# Tuning an antibody against a CARD domain-containing protein

The target is a CARD domain-containing protein from Percomorphaceae.

Target sequence: MLLTVYSQFIDRVSEPVLKKLLDKLLEQHVINDQEMESVRSQQSRADKARDVIDTVRRKGSKASSLLIDALCEEDPCLFTELNLM

Starting antibody Fv, with heavy (H:) and light (L:) chains each numbered sequentially: VH: QVQLVQSGGEVKKPGASVKVSCKASGYTGGPDILSWVRQAPGQGLEWMGWIIVKPDFTNYEQKFQGRVTMTTDTSTGTAYMELRSLTSDDTAVYYCARNLRPPFFLPTGGALGVWGQGTTVTVSS VL: DIQLTQSPDSLAVSLGERATINCKSSQSLYDDDYGKNALAWYQQKPGQPPKLLIYWEDKLASGVPDRFSGSGSGTDFTLTISSLQAEDVAVYYCQQKFNRIITFGGGTKVDIK

Backbone model:
Amino acid sequence: MLLTVYSQFIDRVSEPVLKKLLDKLLEQHVINDQEMESVRSQQSRADKARDVIDTVRRKGSKASSLLIDALCEEDPCLFTELNLM
Amino acid sequence: QVQLVQSGGEVKKPGASVKVSCKASGYTGGPDILSWVRQAPGQGLEWMGWIIVKPDFTNYEQKFQGRVTMTTDTSTGTAYMELRSLTSDDTAVYYCARNLRPPFFLPTGGALGVWGQGTTVTVSS
Amino acid sequence: DIQLTQSPDSLAVSLGERATINCKSSQSLYDDDYGKNALAWYQQKPGQPPKLLIYWEDKLASGVPDRFSGSGSGTDFTLTISSLQAEDVAVYYCQQKFNRIITFGGGTKVDIK
């Protein structure tokens, strides 16, 4: 897998955006309560971001599509920079 | 069914501005991204930029940066493209086009699935 | 800037015969995250807007007849019409997306011989 999107998401996503992404992913049943608590238990923003993207990737393309859509809504600048169209 | 209906043709003088509208209908199932593409008489397709609806976030082709403004009006479901400082080189048919994004599928690599009927803009002295 | 060069500029093919249209990119269109080339094909008939035929190099858009197919190798891409029909007379455009920019090829006009 190319590291560009993966590493740039982790490096650049803000904590406020991450919280909104998590809320959407939980609402859409992409993640469950246990996975949400796992992300919240991470100490750094980068570790939270890594946990989110790793979890979504393990769940397949449907989950990844939902994260991409959520990012487009919550941080269109980052969505654009990551070339996620 | 998703449809894009554009405003009628316009005749403009050099130096004027034109604002073309594109009313979207139907639901796309994901973020709404609209491109504007123009086609001069007898020529190929030229992409001008796109806008993400909600929030209005734009990305313009460098050639048009500073001359184009793309906006939306969420109360009417209408997108707009304004091109300023017109010259005869801006004579073209202007299309709006919506990104193809099936629900629950990965992005389509920028494919433009639905196109408006086109708006002819003629710039003549 | 990525440039797309289409060939030939025009093509005449007998009804029922195979039509082949080429598109060459100045740079790779391969998207490592999706594992596919970001190339689309459009059909445009006179007085009409373009119609999407193919995306991600070889994925047929909904409602497009299966006589249309896409393929590619490296930076060279091909649209094939396996058995040309009268309604296939049109101009065909390739399209790429790279680094948030969309670019079209110059077009290939297909006529009946």

Every structure here is computed, and every binding outcome is a prediction drawn from those structures rather than a measurement.

## H:F57Y + H:N99H + L:D33L

Each candidate is compared with the template, the best design so far, which begins as the starting antibody. H:Phe57 rests on target Pro76 and Cys77, H:Asn99 grazes target Met85, and L:Asp33 lies against target Leu2 and Val5. Would the antibody bind better or worse after these substitutions?

Prediction: Neither, it should be similar, so the template stays. H:Tyr57 and H:His99 keep the old contacts, while L:Leu33 meets target Thr4, Val5 and Leu82. The set seems to exchange contacts for little net gain.

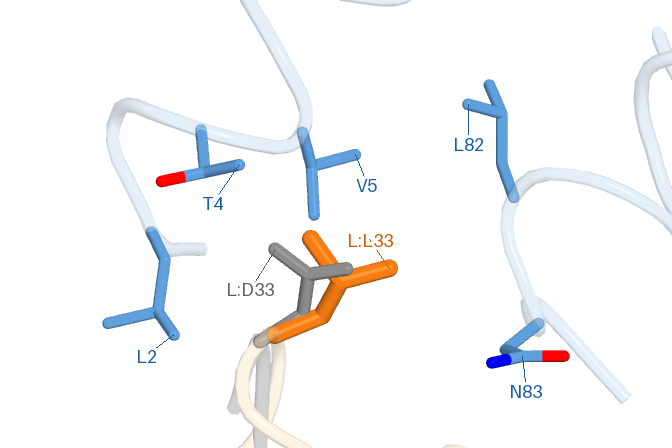
L:D33L near target Leu2, Val5 and Leu82, with the old side chain gray, the new one orange and target residues blue. Each close-up shows one of several predicted models, with close polar atoms joined by dashes; the text follows the consensus of the predictions, so the two can differ.

## H:K54L + H:F57G + L:Y34F

H:Phe57 covers target Pro76 and Cys77, whereas H:Lys54 only brushes target Glu73 and L:Tyr34 hardly reaches target Leu84. Tighter or looser binding after this trio?

Prediction: Much looser, and no reliable bound arrangement emerges. Glycine strips away a packing ring and leucine removes a positive charge near a glutamate, but no single substitution can be blamed.

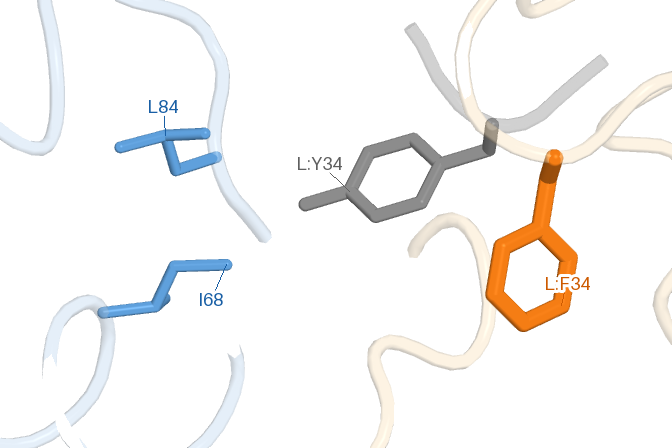
L:Y34F laid onto the template's pose, near target Ile68 and Leu84.

## H:K54R

H:Lys54, in CDR-H2, sits just within reach of target Glu73. True or false: arginine here would cost the antibody some binding.

Prediction: False; binding is retained, and the template is unchanged. Arginine keeps the charge and the marginal contact, which probably explains the tie despite a few new contacts elsewhere.

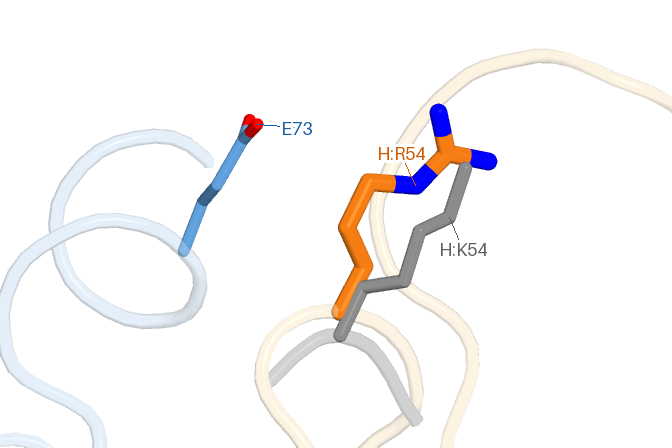
H:K54R beside target Glu73.

## H:F105M + H:G109I + L:D32W

In CDR-H3, the backbones of H:Phe105 and H:Gly109 hydrogen-bond to target Ser65 and Met85, respectively. L:Asp32 skims target Leu2. Can you tell whether these substitutions improve or worsen binding?

Prediction: They worsen it, leaving the pose uncertain. Isoleucine may deny the loop a shape that glycine allows, or tryptophan may crowd the edge; their effects cannot be separated.

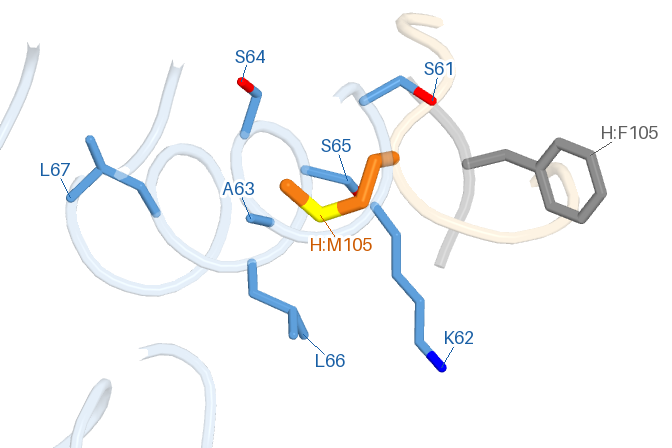
H:F105M laid onto the template's pose, beside target Ser61 through Leu67.

## H:P55Y

H:Pro55, in CDR-H2, sits against Pro76 on a target helix. Would tyrosine make the antibody bind better or worse?

Prediction: Far worse, with no convincing pose. The large ring may not fit so close to the helix, and losing proline could also reshape the loop.

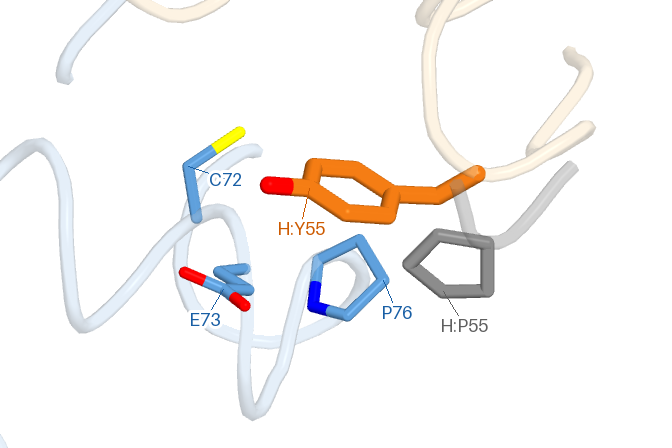
H:P55Y near target Cys72, Glu73 and Pro76.

## H:T108L

H:Thr108, in CDR-H3, has only a glancing contact with target Met85. Tighter or looser with leucine?

Prediction: Looser. Leucine gets no better hold on target Met85, and H:Phe104 loses its contact with target Lys62. The effect may be indirect, through the loop's shape.

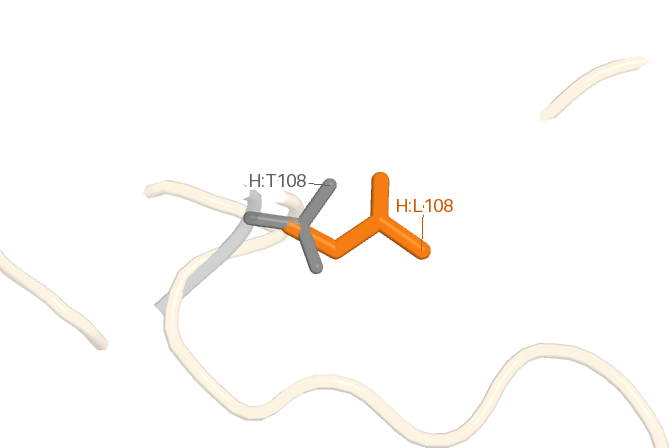
H:T108L, with no target residue close enough to be drawn.

## L:K97S

L:Lys97, in CDR-L3, hydrogen-bonds to target Asn83 and Met85 and also lies against the latter. True or false: serine would cost some binding.

Prediction: True, binding is lost, and the model settles on no dependable pose. Serine is probably too short to reach the target's tail.

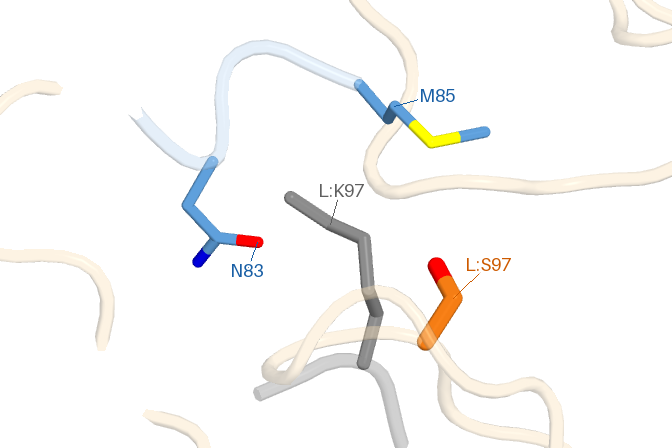
L:K97S near target Asn83 and Met85.

## H:F57Y + L:D33N + L:K97F

H:Phe57 touches target Pro76 and Cys77, L:Asp33 touches target Leu2 and Val5, and L:Lys97 holds target Asn83 and Met85. Does this combination improve or worsen binding?

Prediction: Neither; it looks neutral and is not kept. H:Tyr57 preserves its packing, L:Asn33 hydrogen-bonds to target Gln8, and H:Lys54 gains a salt bridge to target Glu73. L:Phe97 gives up the hydrogen bonds but still covers target Met85. Reach may therefore matter more than charge there, although the other substitutions could be compensating.

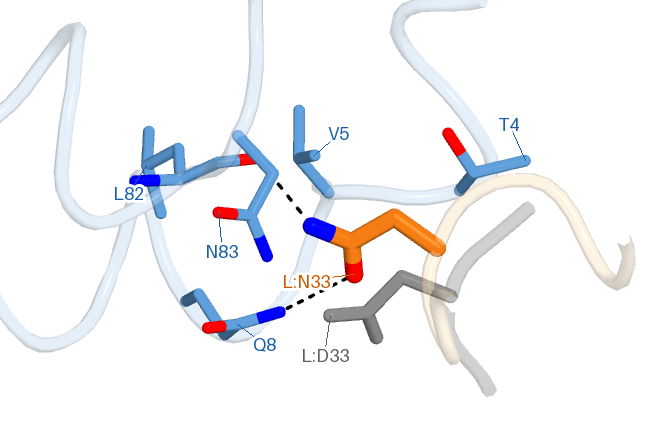
L:D33N near target Val5, Gln8 and Leu82.

## H:F105G

H:Phe105 engages target Ser65 through a backbone hydrogen bond. Would the antibody bind better or worse with glycine?

Prediction: Better, and this candidate becomes the template. The bond survives, H:Gly110 gains a backbone bond to target Met85, and CDR-L1 adds contacts with target Leu2 and Val5. The ring appears dispensable, and removing it may let CDR-H3 settle more comfortably.

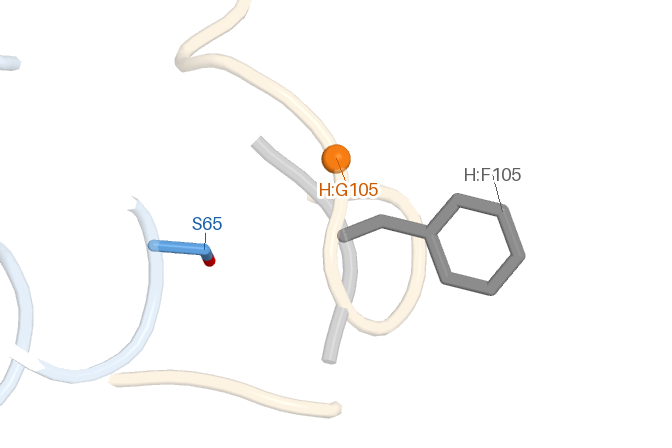
H:F105G beside target Ser65.

## H:F57Y + H:R101K + H:G105F

H:Phe57 lies on target Pro76 and Cys77. H:Arg101 forms a salt bridge with target Asp69 and, like the H:Gly105 backbone, hydrogen-bonds to target Ser65. Tighter or looser after all three changes?

Prediction: Much looser, with no trustworthy pose. Restoring phenylalanine undoes the previous substitution, and lysine lacks arginine's broad hydrogen-bonding head. Either or both could contribute.

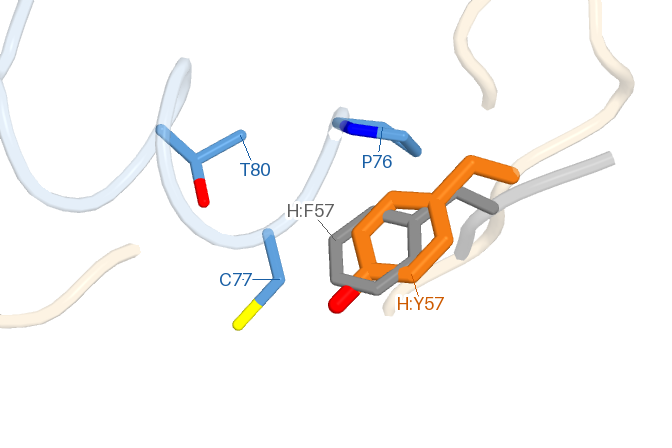
H:F57Y near target Pro76, Cys77 and Thr80.

## L:Y34F

In the current template, L:Tyr34 of CDR-L1 leans on target Leu2. True or false: removing its hydroxyl would cost some binding.

Prediction: False; it gains binding, and L:Y34F joins H:F105G in the template. The ring stays on target Leu2, and neighboring L:Asp33 gains a backbone bond to that residue. A nonpolar ring likely suits these greasy surroundings. This substitution was also in an earlier trio, whose poor result now points toward the heavy-chain changes.

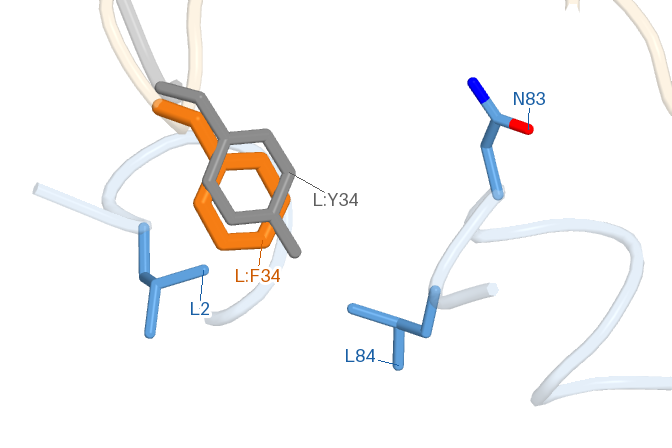
L:Y34F among target Leu2, Asn83 and Leu84.

## H:R101N

H:Arg101 links CDR-H3 to target Ser65 and Asp69. Can you tell whether asparagine improves or worsens binding?

Prediction: It worsens it greatly. Asparagine makes no lasting target contact, and H:Pro107 loses target Ile68. A short, neutral side chain apparently cannot replace the salt bridge and its accompanying hydrogen bonds.

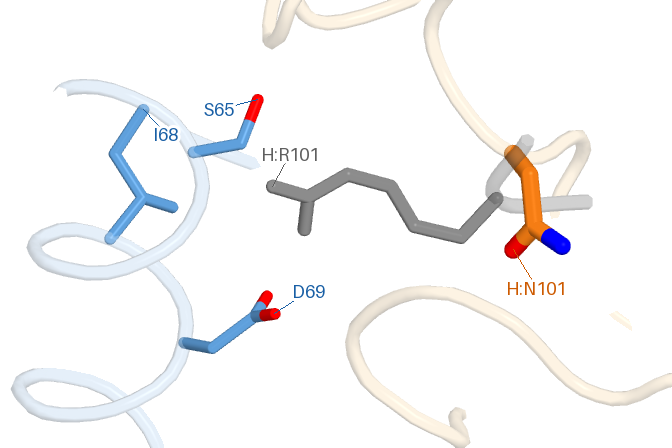
H:R101N near target Ser65, Ile68 and Asp69.

## L:D33N

L:Asp33 now makes a web of hydrogen bonds along target Leu2 through Val5. Better or worse binding with asparagine?

Prediction: Neither, it should be similar, so the template stands. Asparagine keeps bonds to target Leu2 and Val5 and reaches target Leu82 and Leu84, while L:Phe34 trades target Leu2 for Ile68. Gains and losses seem to cancel.

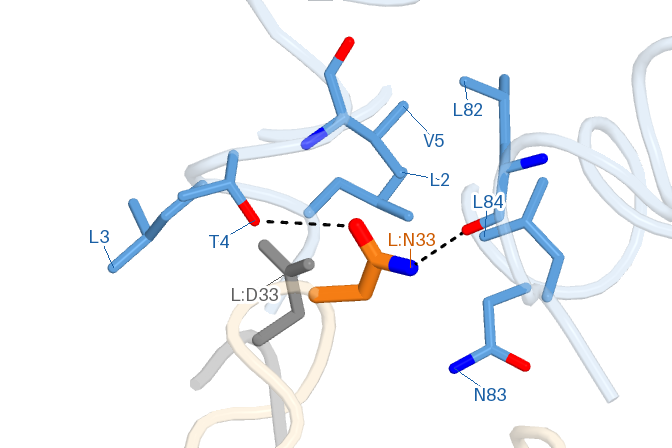
L:D33N between target Leu2–Val5 and Leu82–Leu84.

## L:F34V

L:Phe34 rests its ring on target Leu2. Tighter or looser with valine?

Prediction: Much looser. Valine has no stable target contact, and L:Asp33 loses contacts with target Leu2 and Val5. Being hydrophobic is apparently not enough without the ring's reach.

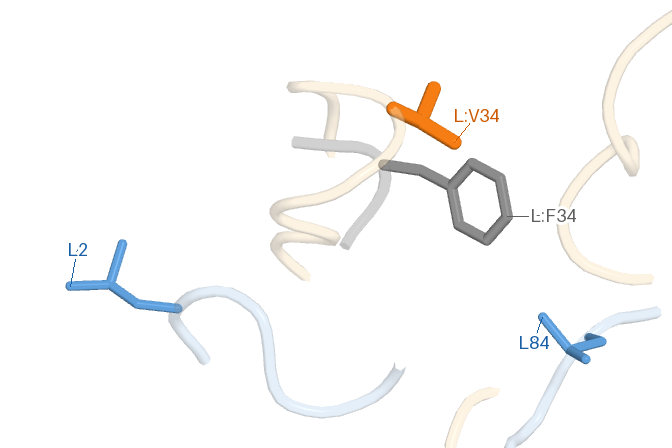
L:F34V near target Leu2 and Leu84.

## H:P55V + H:F57Y + L:D33N

H:Pro55 touches target Pro76, H:Phe57 covers target Pro76 and Cys77, and L:Asp33 bonds to the target's N-terminal stretch. True or false: this combination would cost some binding.

Prediction: False; it gains binding, and all three substitutions are kept. H:Val55 adds packing on target Glu73 and H:Tyr57 on target Thr80. L:Asn33 bonds to the backbone of target Leu82 and Asn83. Broader CDR-H2 coverage is a plausible cause, since L:D33N alone looks neutral, but neither heavy-chain substitution is tested by itself.

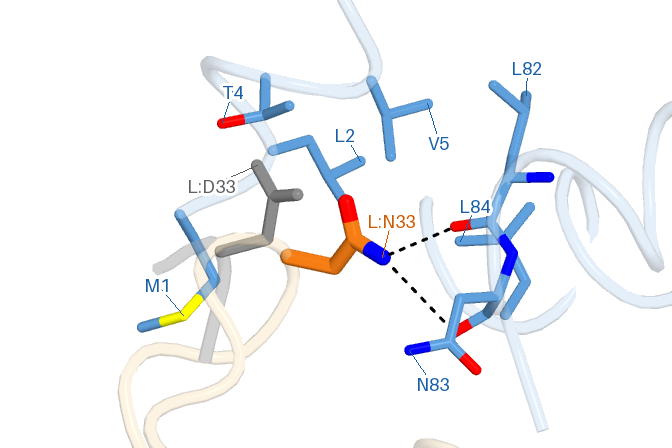
L:D33N near target Val5, Leu82, Asn83 and Leu84.

## What the target wants

The best design overall carries H:P55V + H:F57Y + H:F105G + L:D33N + L:Y34F. It is predicted to bind far better than the starting antibody, with moderate confidence in the modelled interface.

Final sequence: VH: QVQLVQSGGEVKKPGASVKVSCKASGYTGGPDILSWVRQAPGQGLEWMGWIIVKVDYTNYEQKFQGRVTMTTDTSTGTAYMELRSLTSDDTAVYYCARNLRPPFGLPTGGALGVWGQGTTVTVSS VL: DIQLTQSPDSLAVSLGERATINCKSSQSLYDDNFGKNALAWYQQKPGQPPKLLIYWEDKLASGVPDRFSGSGSGTDFTLTISSLQAEDVAVYYCQQKFNRIITFGGGTKVDIK

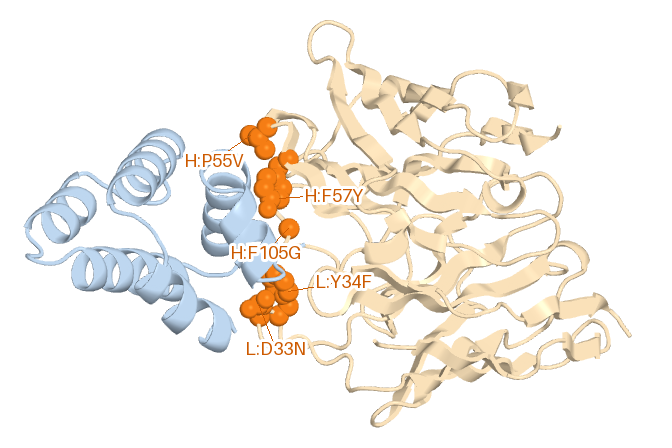
The final complex, with the target pale blue, the antibody pale orange and the substituted side chains as orange spheres.

Along the target helix bearing Ser65 and Asp69, the predictions favor H:Arg101 for its salt bridge and hydrogen bonding, with H:Gly105 offering only its backbone. Over target Glu73, Pro76, Cys77 and Thr80, they favor a compact residue at H:55 and an aromatic one at H:57. H:Ile33, H:Trp50, H:Ile52 and H:Pro107 provide further nonpolar packing, though none is varied here.

Near the target's two ends, the models prefer phenylalanine at L:34, which finishes against target Ile68 and Leu84, and a side chain at L:97 large enough to reach target Met85. L:33 appears more tolerant. The predictions argue against shortening H:Arg101, L:Phe34 or L:Lys97 to asparagine, valine or serine, respectively, and against adding bulk with tyrosine at H:55 or leucine at H:108.